The target was a polyketide cyclase from Ornithinimicrobium, possibly a single domain of the protein.

Target sequence: MSAATFRTGHEVLVRAPVHRVWRTLTGDVGSWWSTVSRRGSVSASLEPYVGGRVVEENASRPWGTITGWCPAGHLEVRGRMDLPAGVSGLLEVELEETTGGTWLHVLHHVVGPWETARWVRSTDSWRTMAEQVALLAEQSRGSLGPVPDVLQAGGHG

The site lay almost entirely on β-strands and mixed charged side chains, many of them glutamates, with histidines and hydrophobic residues. The binder was a nanobody, numbered here sequentially along its chain.

Starting sequence: QVQLQESGGGLVQPGGSLRLSCAASGSVRSIRAMGWYRQAPGKQREPVAISTKYKPPEYAEPVKGRFTISRDNAQNKVYLQMNSLKPEDTAVYYCWLERWINGTESWGQGTQVTVSS

Co-folded model of the target and the binder:
């Protein structure tokens, strides 16, 4: 049996079509990456296929490797990420289209020594990431820019 | 709360087959995975088969090729077809599901499967 296992899971309803959420999540990684980066990186890249890498700017190793890829449906990434040595991570993201938009589901698994896994729990930023992806996807207008009359009830998170 | 109801357990001869069913009811939104665990007397509960929406099913090594998991997502049901049963498969089989929020798990009451002459 491996050492301690820690899971954190979040979901948010995004008021945007599933393909826009997917593009924000996988095609515009640099726009939200700072919410999960512990290195202070402002950018990262993602190679969009199984076996592709997620790489932070100026990093000496990949953040992770894509192990699951279903466009507009499912992303799975495995790797050390920003985790301490001896700790491994698995990030699962799933999109579910619904009448009101898209459910964005995020589950992060961490396996490692008890003290290390507890540290990861105390610094978890995946809720903030999910909320930032949602905000960006709801605001995305492509090259045409924001529509002037889209001031909505409620603020952005 | 999610309620899980299993059915289909019983006594069967070696080499025989059984099909387990499990229905989820209640607050069934946001299911990440459904599946089956088992616990033989004196042993720890262990995973048998796990189904998720976008990935192939995962099976424990002792059951690969003999057991098949399937899901009816519209009805929130999960099934376990068990073929070529062996005495070593004797256990209480538990339906299991996990939701996306904090990986919250739910368990059924279990159904006994007994494989003997």
């Amino acid at each position: 049996m491996s050492a301690a296992t820690f899971r954190t899971g979040h979901e948010v309803l995004v008021r945007a079509p599933v393909h826009r959420v997917w593009r924000t999540l996988t095609g515009d990684v640099g726009s939200w990456w700072s919410t999960v980066s512990r290195r202070g990186s402002v950018s990262a890249s993602l190679e969009p296929y199984v076996g592709g890498r997620v790489v932070e700017e100026n990093a000496s190793r990949p953040w992770g490797t894509i192990t699951g890829w279903c466009p507009a449906g499912h992303l799975e990434v495995r790797g050390r990420m920003d985790l301490p040595a001896g700790v491994s991570g698995l990030l699962e993201v799933e999109l579910e289209e619904t009448t009101g938009g898209t459910w964005l589901h995020v589950l992060h698994h961490v396996v490692g020594p008890w003290e290390t896994a507890r540290w990861v729990r105390s610094t978890d930023s995946w809720r903030t990431m999910a909320e930032q992806v949602a905000l960006l996807a709801e605001q995305s207008r492509g090259s045409l820019g924001p529509v002037p009359d889209v001031l909505q009830a409620g603020g952005h998170g | 709360q999610v309620q899980l109801q299993e059915s289909g357990g019983g006594l069967v001869q070696p080499g025989g087959s059984l099909r387990l069913s499990c229905a989820a009811s209640g607050s069934v939104r946001s299911i990440r995975a459904m599946g089956w665990y088992r616990q033989a007397p004196g042993k720890q509960r262990e995973p048998v088969a796990i189904s998720t929406k976008y990935k192939p099913p995962e099976y424990a090594e002792p059951v690969k090729g003999r057991f098949t998991i399937s899901r009816d997502n519209a009805q929130n049901k999960v099934y376990l077809q068990m073929n070529s049963l062996k005495p070593e498969d004797t256990a209480v089989y538990y339906c299991w599901l996990e939701r996306w929020i904090n990986g919250t798990e739910s368990w059924g009451q279990g159904t006994q499967v007994t494989v003997s002459s």

All structures and binding changes came from a computational model of the interface, not from measurement. Each variant was made from the running best and compared with it.

## Variant 1: Y54L+E98Y

Y54L+E98Y was predicted to leave the nanobody a far poorer binder. In CDR2, Y54 had packed against target C70, G73, H74 and E94, while CDR3's E98 had formed a salt bridge with target R7. The variant could not be placed reliably, and either the lost ring or the lost charge may have been responsible.

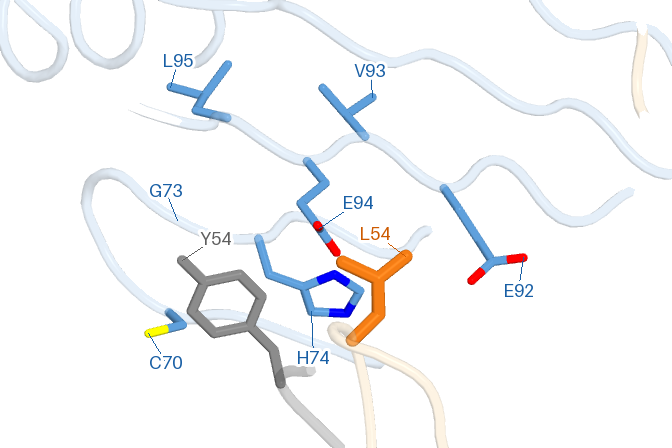
Y54L, laid onto the earlier design's pose near target C70, G73, H74 and E94, with the old side chain gray, the new one orange and target residues blue. The close-ups each come from a single predicted structure, whose polar contacts are dashed; the text goes by what most predictions agree on, which may be fewer bonds.

## Variant 2: R32Y

The model suggested that R32Y had little effect on recognition of the target. This CDR1 change traded a salt bridge with target E92 for a hydrogen bond to it and packing on E92 and L107. The exchange appeared roughly even, and the starting design was kept.

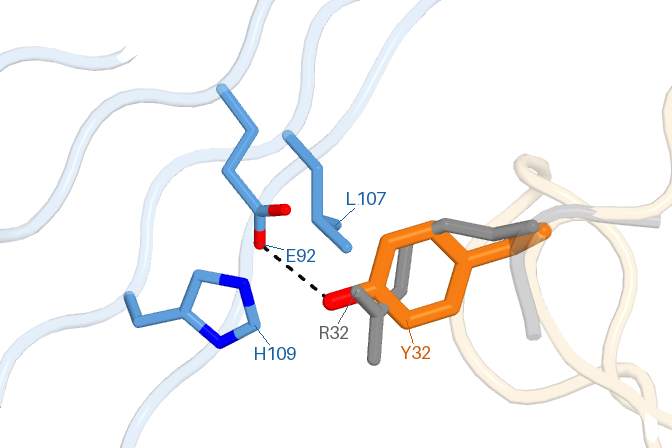
R32Y beside target E92, L107 and H109.

## Variant 3: K53G+Y54F

K53G+Y54F registered as a predicted regression from the running best. Binder K53 had only grazed target E94, and phenylalanine kept the ring at 54 without its hydroxyl. No dependable pose emerged, so whether the missing hydroxyl or a more flexible CDR2 mattered was unresolved.

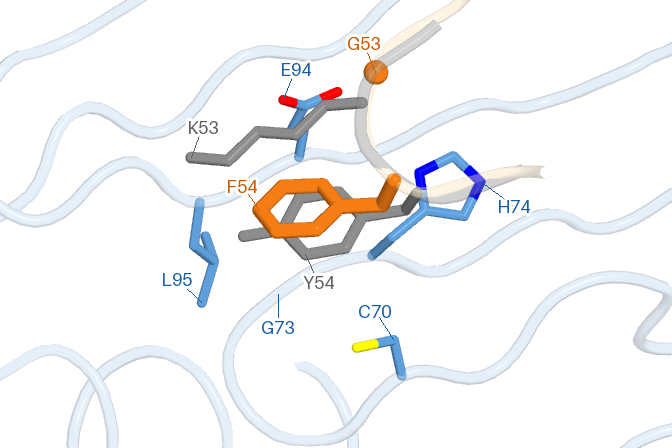
K53G+Y54F near target C70, G73, H74 and E94.

## Variant 4: S30L+W100N

Against the running best, S30L+W100N was predicted to give a much poorer binder. CDR1's S30 had hydrogen-bonded to target E11, and CDR3's W100 had lain across target E92, E94, H105 and L107. The model found no convincing pose. Asparagine probably could not cover the same surface as tryptophan, although leucine also removed a hydrogen-bonding group.

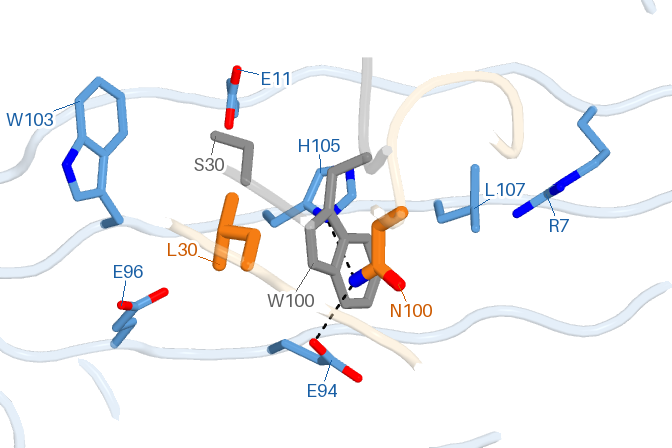
S30L+W100N near target E11, E94, H105 and L107.

## Variant 5: Y54W+G103A

The model suggested that Y54W+G103A enhanced recognition, and both changes were carried forward. Binder W54 met the same target residues as tyrosine had, perhaps covering them more fully with its larger ring. In CDR3, A103 added a faint contact with target G9 to those glycine had made with R7 and L107. Their contributions could not be separated.

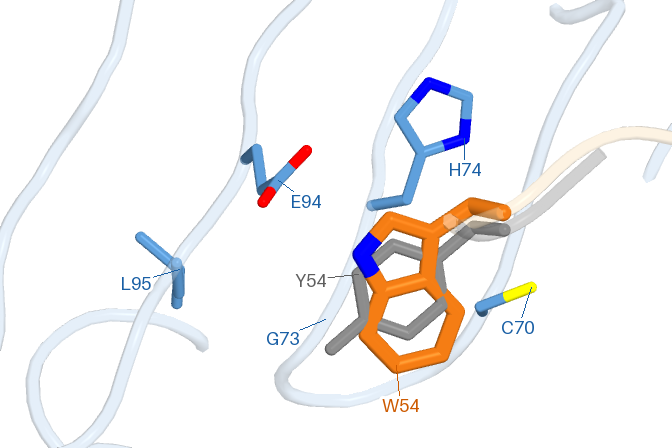
Y54W against target C70, G73, H74 and E94.

## Variant 6: R32Y

On this new background, R32Y was a large predicted regression. Tyrosine again replaced the salt bridge to target E92 with a hydrogen bond and packing, but arginine now already packed on target L107, so tyrosine may have had less to add. Contacts gained elsewhere, including a salt bridge from binder K53 to target E94, left the size of the loss unexplained.

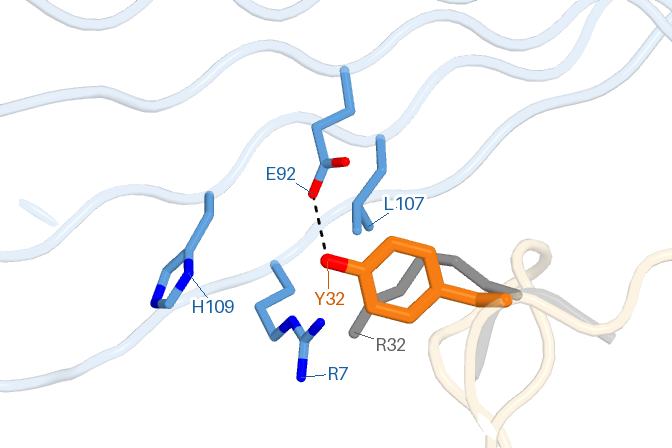
R32Y among target R7, E92 and L107.

## Variant 7: I101E+N102G

I101E+N102G was predicted to make the nanobody a better binder and became the running best. In CDR3, I101 had only packed on target E11. Glutamate kept that packing, hydrogen-bonded to the E11 backbone and formed a salt bridge with R127, on a target helix. These bonds may have outweighed the repulsion from E11's own charge. Binder G102 retained asparagine's backbone hydrogen bond with target G9, and A103 now packed on target R7.

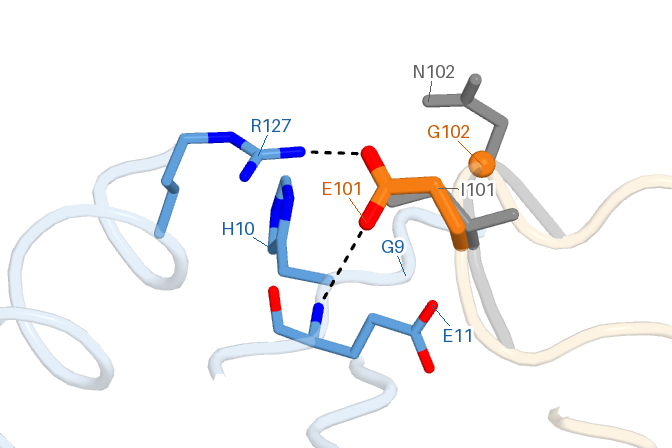
I101E+N102G beside target G9, H10, E11 and R127.

## Variant 8: S30Y+R32H

The model suggested that S30Y+R32H severely hindered recognition. Binder S30 had bonded to target E11, and R32 had paired with target E92 despite the like charge of target R7 nearby. The binding mode became uncertain. Tyrosine may have crowded the site, while the shorter, mostly neutral histidine was unlikely to sustain the salt bridge.

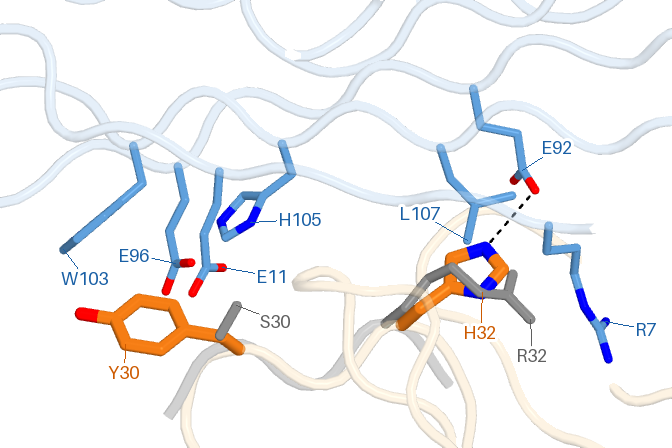
S30Y+R32H near target R7, E11, E92 and H105.

## Variant 9: S30D+G102Y

S30D+G102Y marked a steep predicted decline from the running best. Binder D30 replaced a hydrogen bond to target E11 with a negative charge close to it. Binder Y102 kept the backbone bond with target G9 and added a hydrogen bond to target R127. Repulsion at position 30 was the more evident liability, but it was not tested alone.

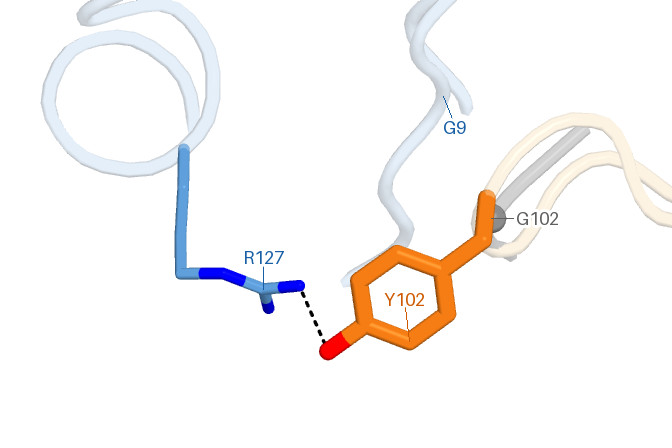
G102Y beside target G9 and R127.

## Variant 10: R29Y+R32Q

R29Y+R32Q was predicted to leave a far weaker binder. CDR1's R29 had formed a salt bridge with target E11 and packed on target W103, while R32 had paired with target E92. No trustworthy pose remained, plausibly because two positive charges facing glutamates were removed together.

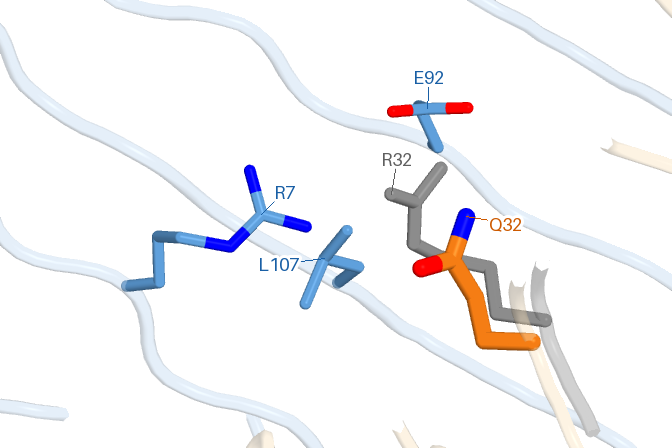
R32Q near target R7, E92 and L107.

## Variant 11: R32Y

The model suggested that R32Y hindered recognition on this background. Tyrosine made the same contacts with target E92 and L107 as before and removed the repulsion with target R7, while binder K55 gained a salt bridge to E92. These apparently did not make up for arginine's own salt bridge. The same change had thus been neutral once and unfavorable twice, depending on the surrounding design.

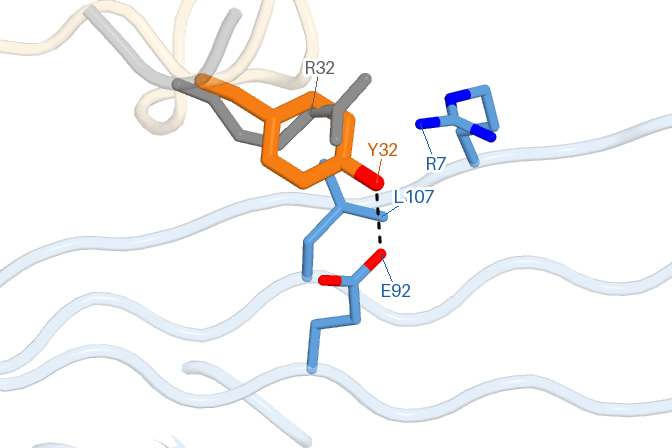
R32Y next to target R7, E92 and L107.

## Variant 12: G102P

G102P was a predicted step back from the running best. Asparagine, glycine and tyrosine at binder position 102 had all made a backbone hydrogen bond with target G9, whereas proline, which lacks an amide hydrogen, held no stable contact. Binder E101 gained packing on target G9 and H10 but lost its salt bridge with R127, suggesting that the loop had shifted.

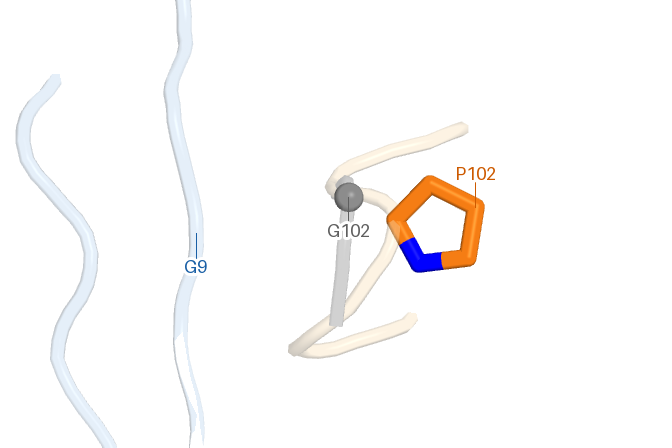
G102P beside target G9.

## Variant 13: K53R+A103G

K53R+A103G was predicted to produce a poorer binder. Binder K53 had by now packed on target E94, but arginine only brushed E94, L95 and E96. Glycine likewise reduced alanine's packing on target R7 to a light touch. The looser fit at both positions may have outweighed a new salt bridge from binder E105 to R7 and the relief of R32's repulsion with R7.

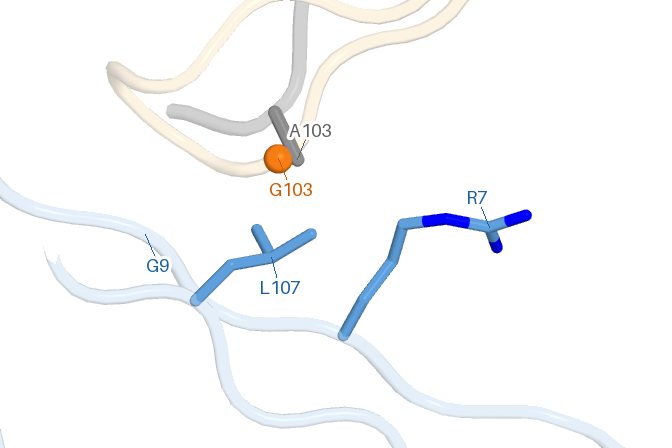
A103G near target R7, G9 and L107.

## Variant 14: S30G

The model suggested that S30G enhanced recognition, and the change was kept. Glycine gave up serine's hydrogen bond to target E11 and made only marginal contact with E11 and H105, but binder R29 gained a salt bridge with target E96. Removing the side chain may have let CDR1 settle more favorably, consistent with the losses seen whenever a larger residue had occupied position 30.

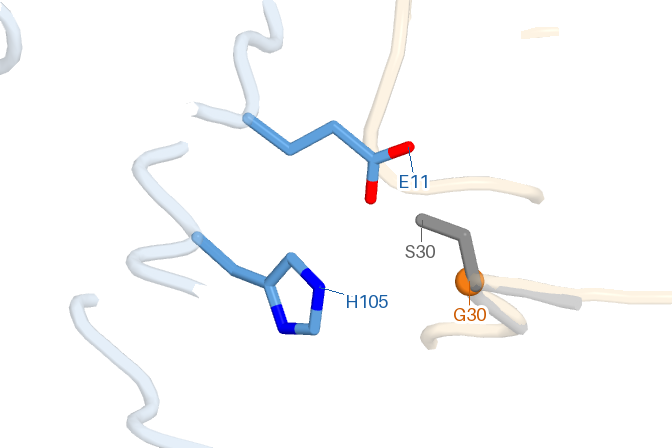
S30G near target E11 and H105.

## Variant 15: K55H+A103N

K55H+A103N amounted to a large predicted regression. CDR2's K55 had formed a salt bridge with target E76, close to the like charge of target R78, and histidine offered only a hydrogen bond to E76. Binder N103 still packed on target R7. The lost charge pair was the likelier cause, although asparagine's added bulk could not be excluded.

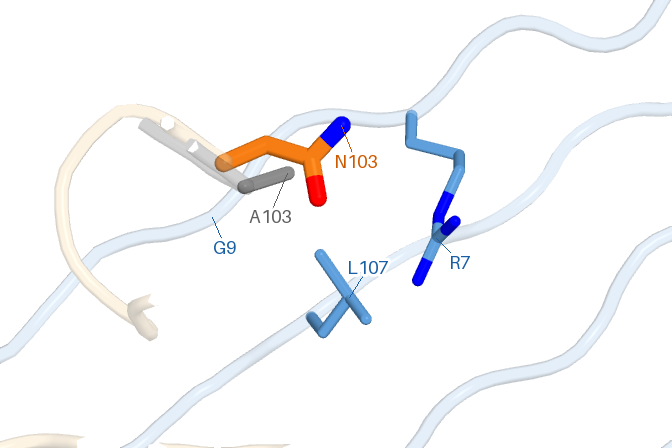
A103N near target R7, G9 and L107.

## Variant 16: G30Q+K55E

Against the running best, G30Q+K55E was predicted to yield a much poorer binder. Binder Q30 hydrogen-bonded to and packed on target E11, which glycine had hardly reached. Binder E55 turned the salt bridge with target E76 into repulsion. The charge reversal probably hurt, and the return of a side chain at 30 may have contributed.

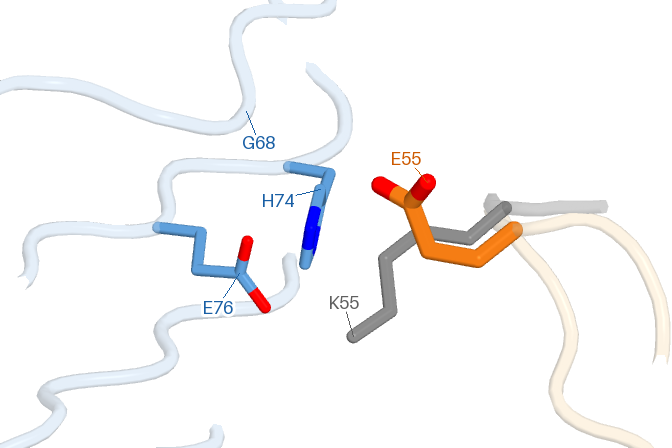
K55E near target G68, H74 and E76.

## Final design and preferences of the target

The best design was variant 14, carrying S30G+Y54W+I101E+N102G+G103A. It was predicted to bind far better than the starting nanobody, with a confidently modelled interface.

Final sequence: QVQLQESGGGLVQPGGSLRLSCAASGSVRGIRAMGWYRQAPGKQREPVAISTKWKPPEYAEPVKGRFTISRDNAQNKVYLQMNSLKPEDTAVYYCWLERWEGATESWGQGTQVTVSS

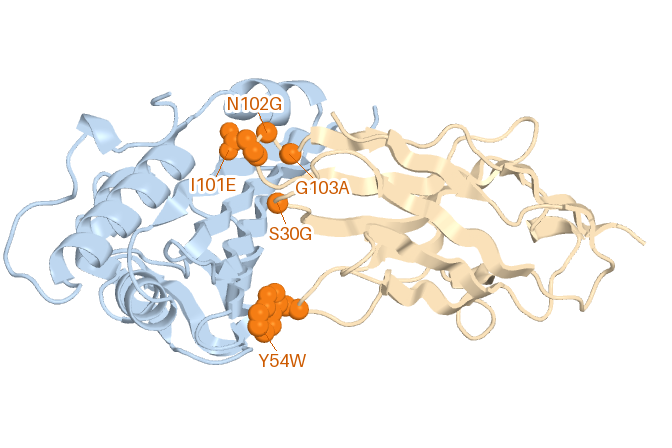
The final complex, with the target pale blue, the binder pale orange and side chains that differ from the start as orange spheres.

The predictions favored two large aromatic anchors on the binder: W54 on target C70, G73, H74 and E94, and W100 on target E92, E94, H105, V106 and L107. Around them they favored complementary charges, with binder R29 facing target E11 and E96, R32 facing E92, K55 facing E76, E98 facing R7 and E101 facing R127. Binder K53 added packing on target E94.

Elsewhere the model preferred small binder residues: glycine at 30, alanine at 103 against target R7, and glycine at 102, whose backbone bonded to target G9 as that of W100 did to H10. It disfavored proline at 102 and, in the improved designs, tyrosine at 32. It also disfavored variants that shrank an anchor, enlarged residue 30, or removed or reversed a paired charge, although most of that evidence came from changes made in pairs.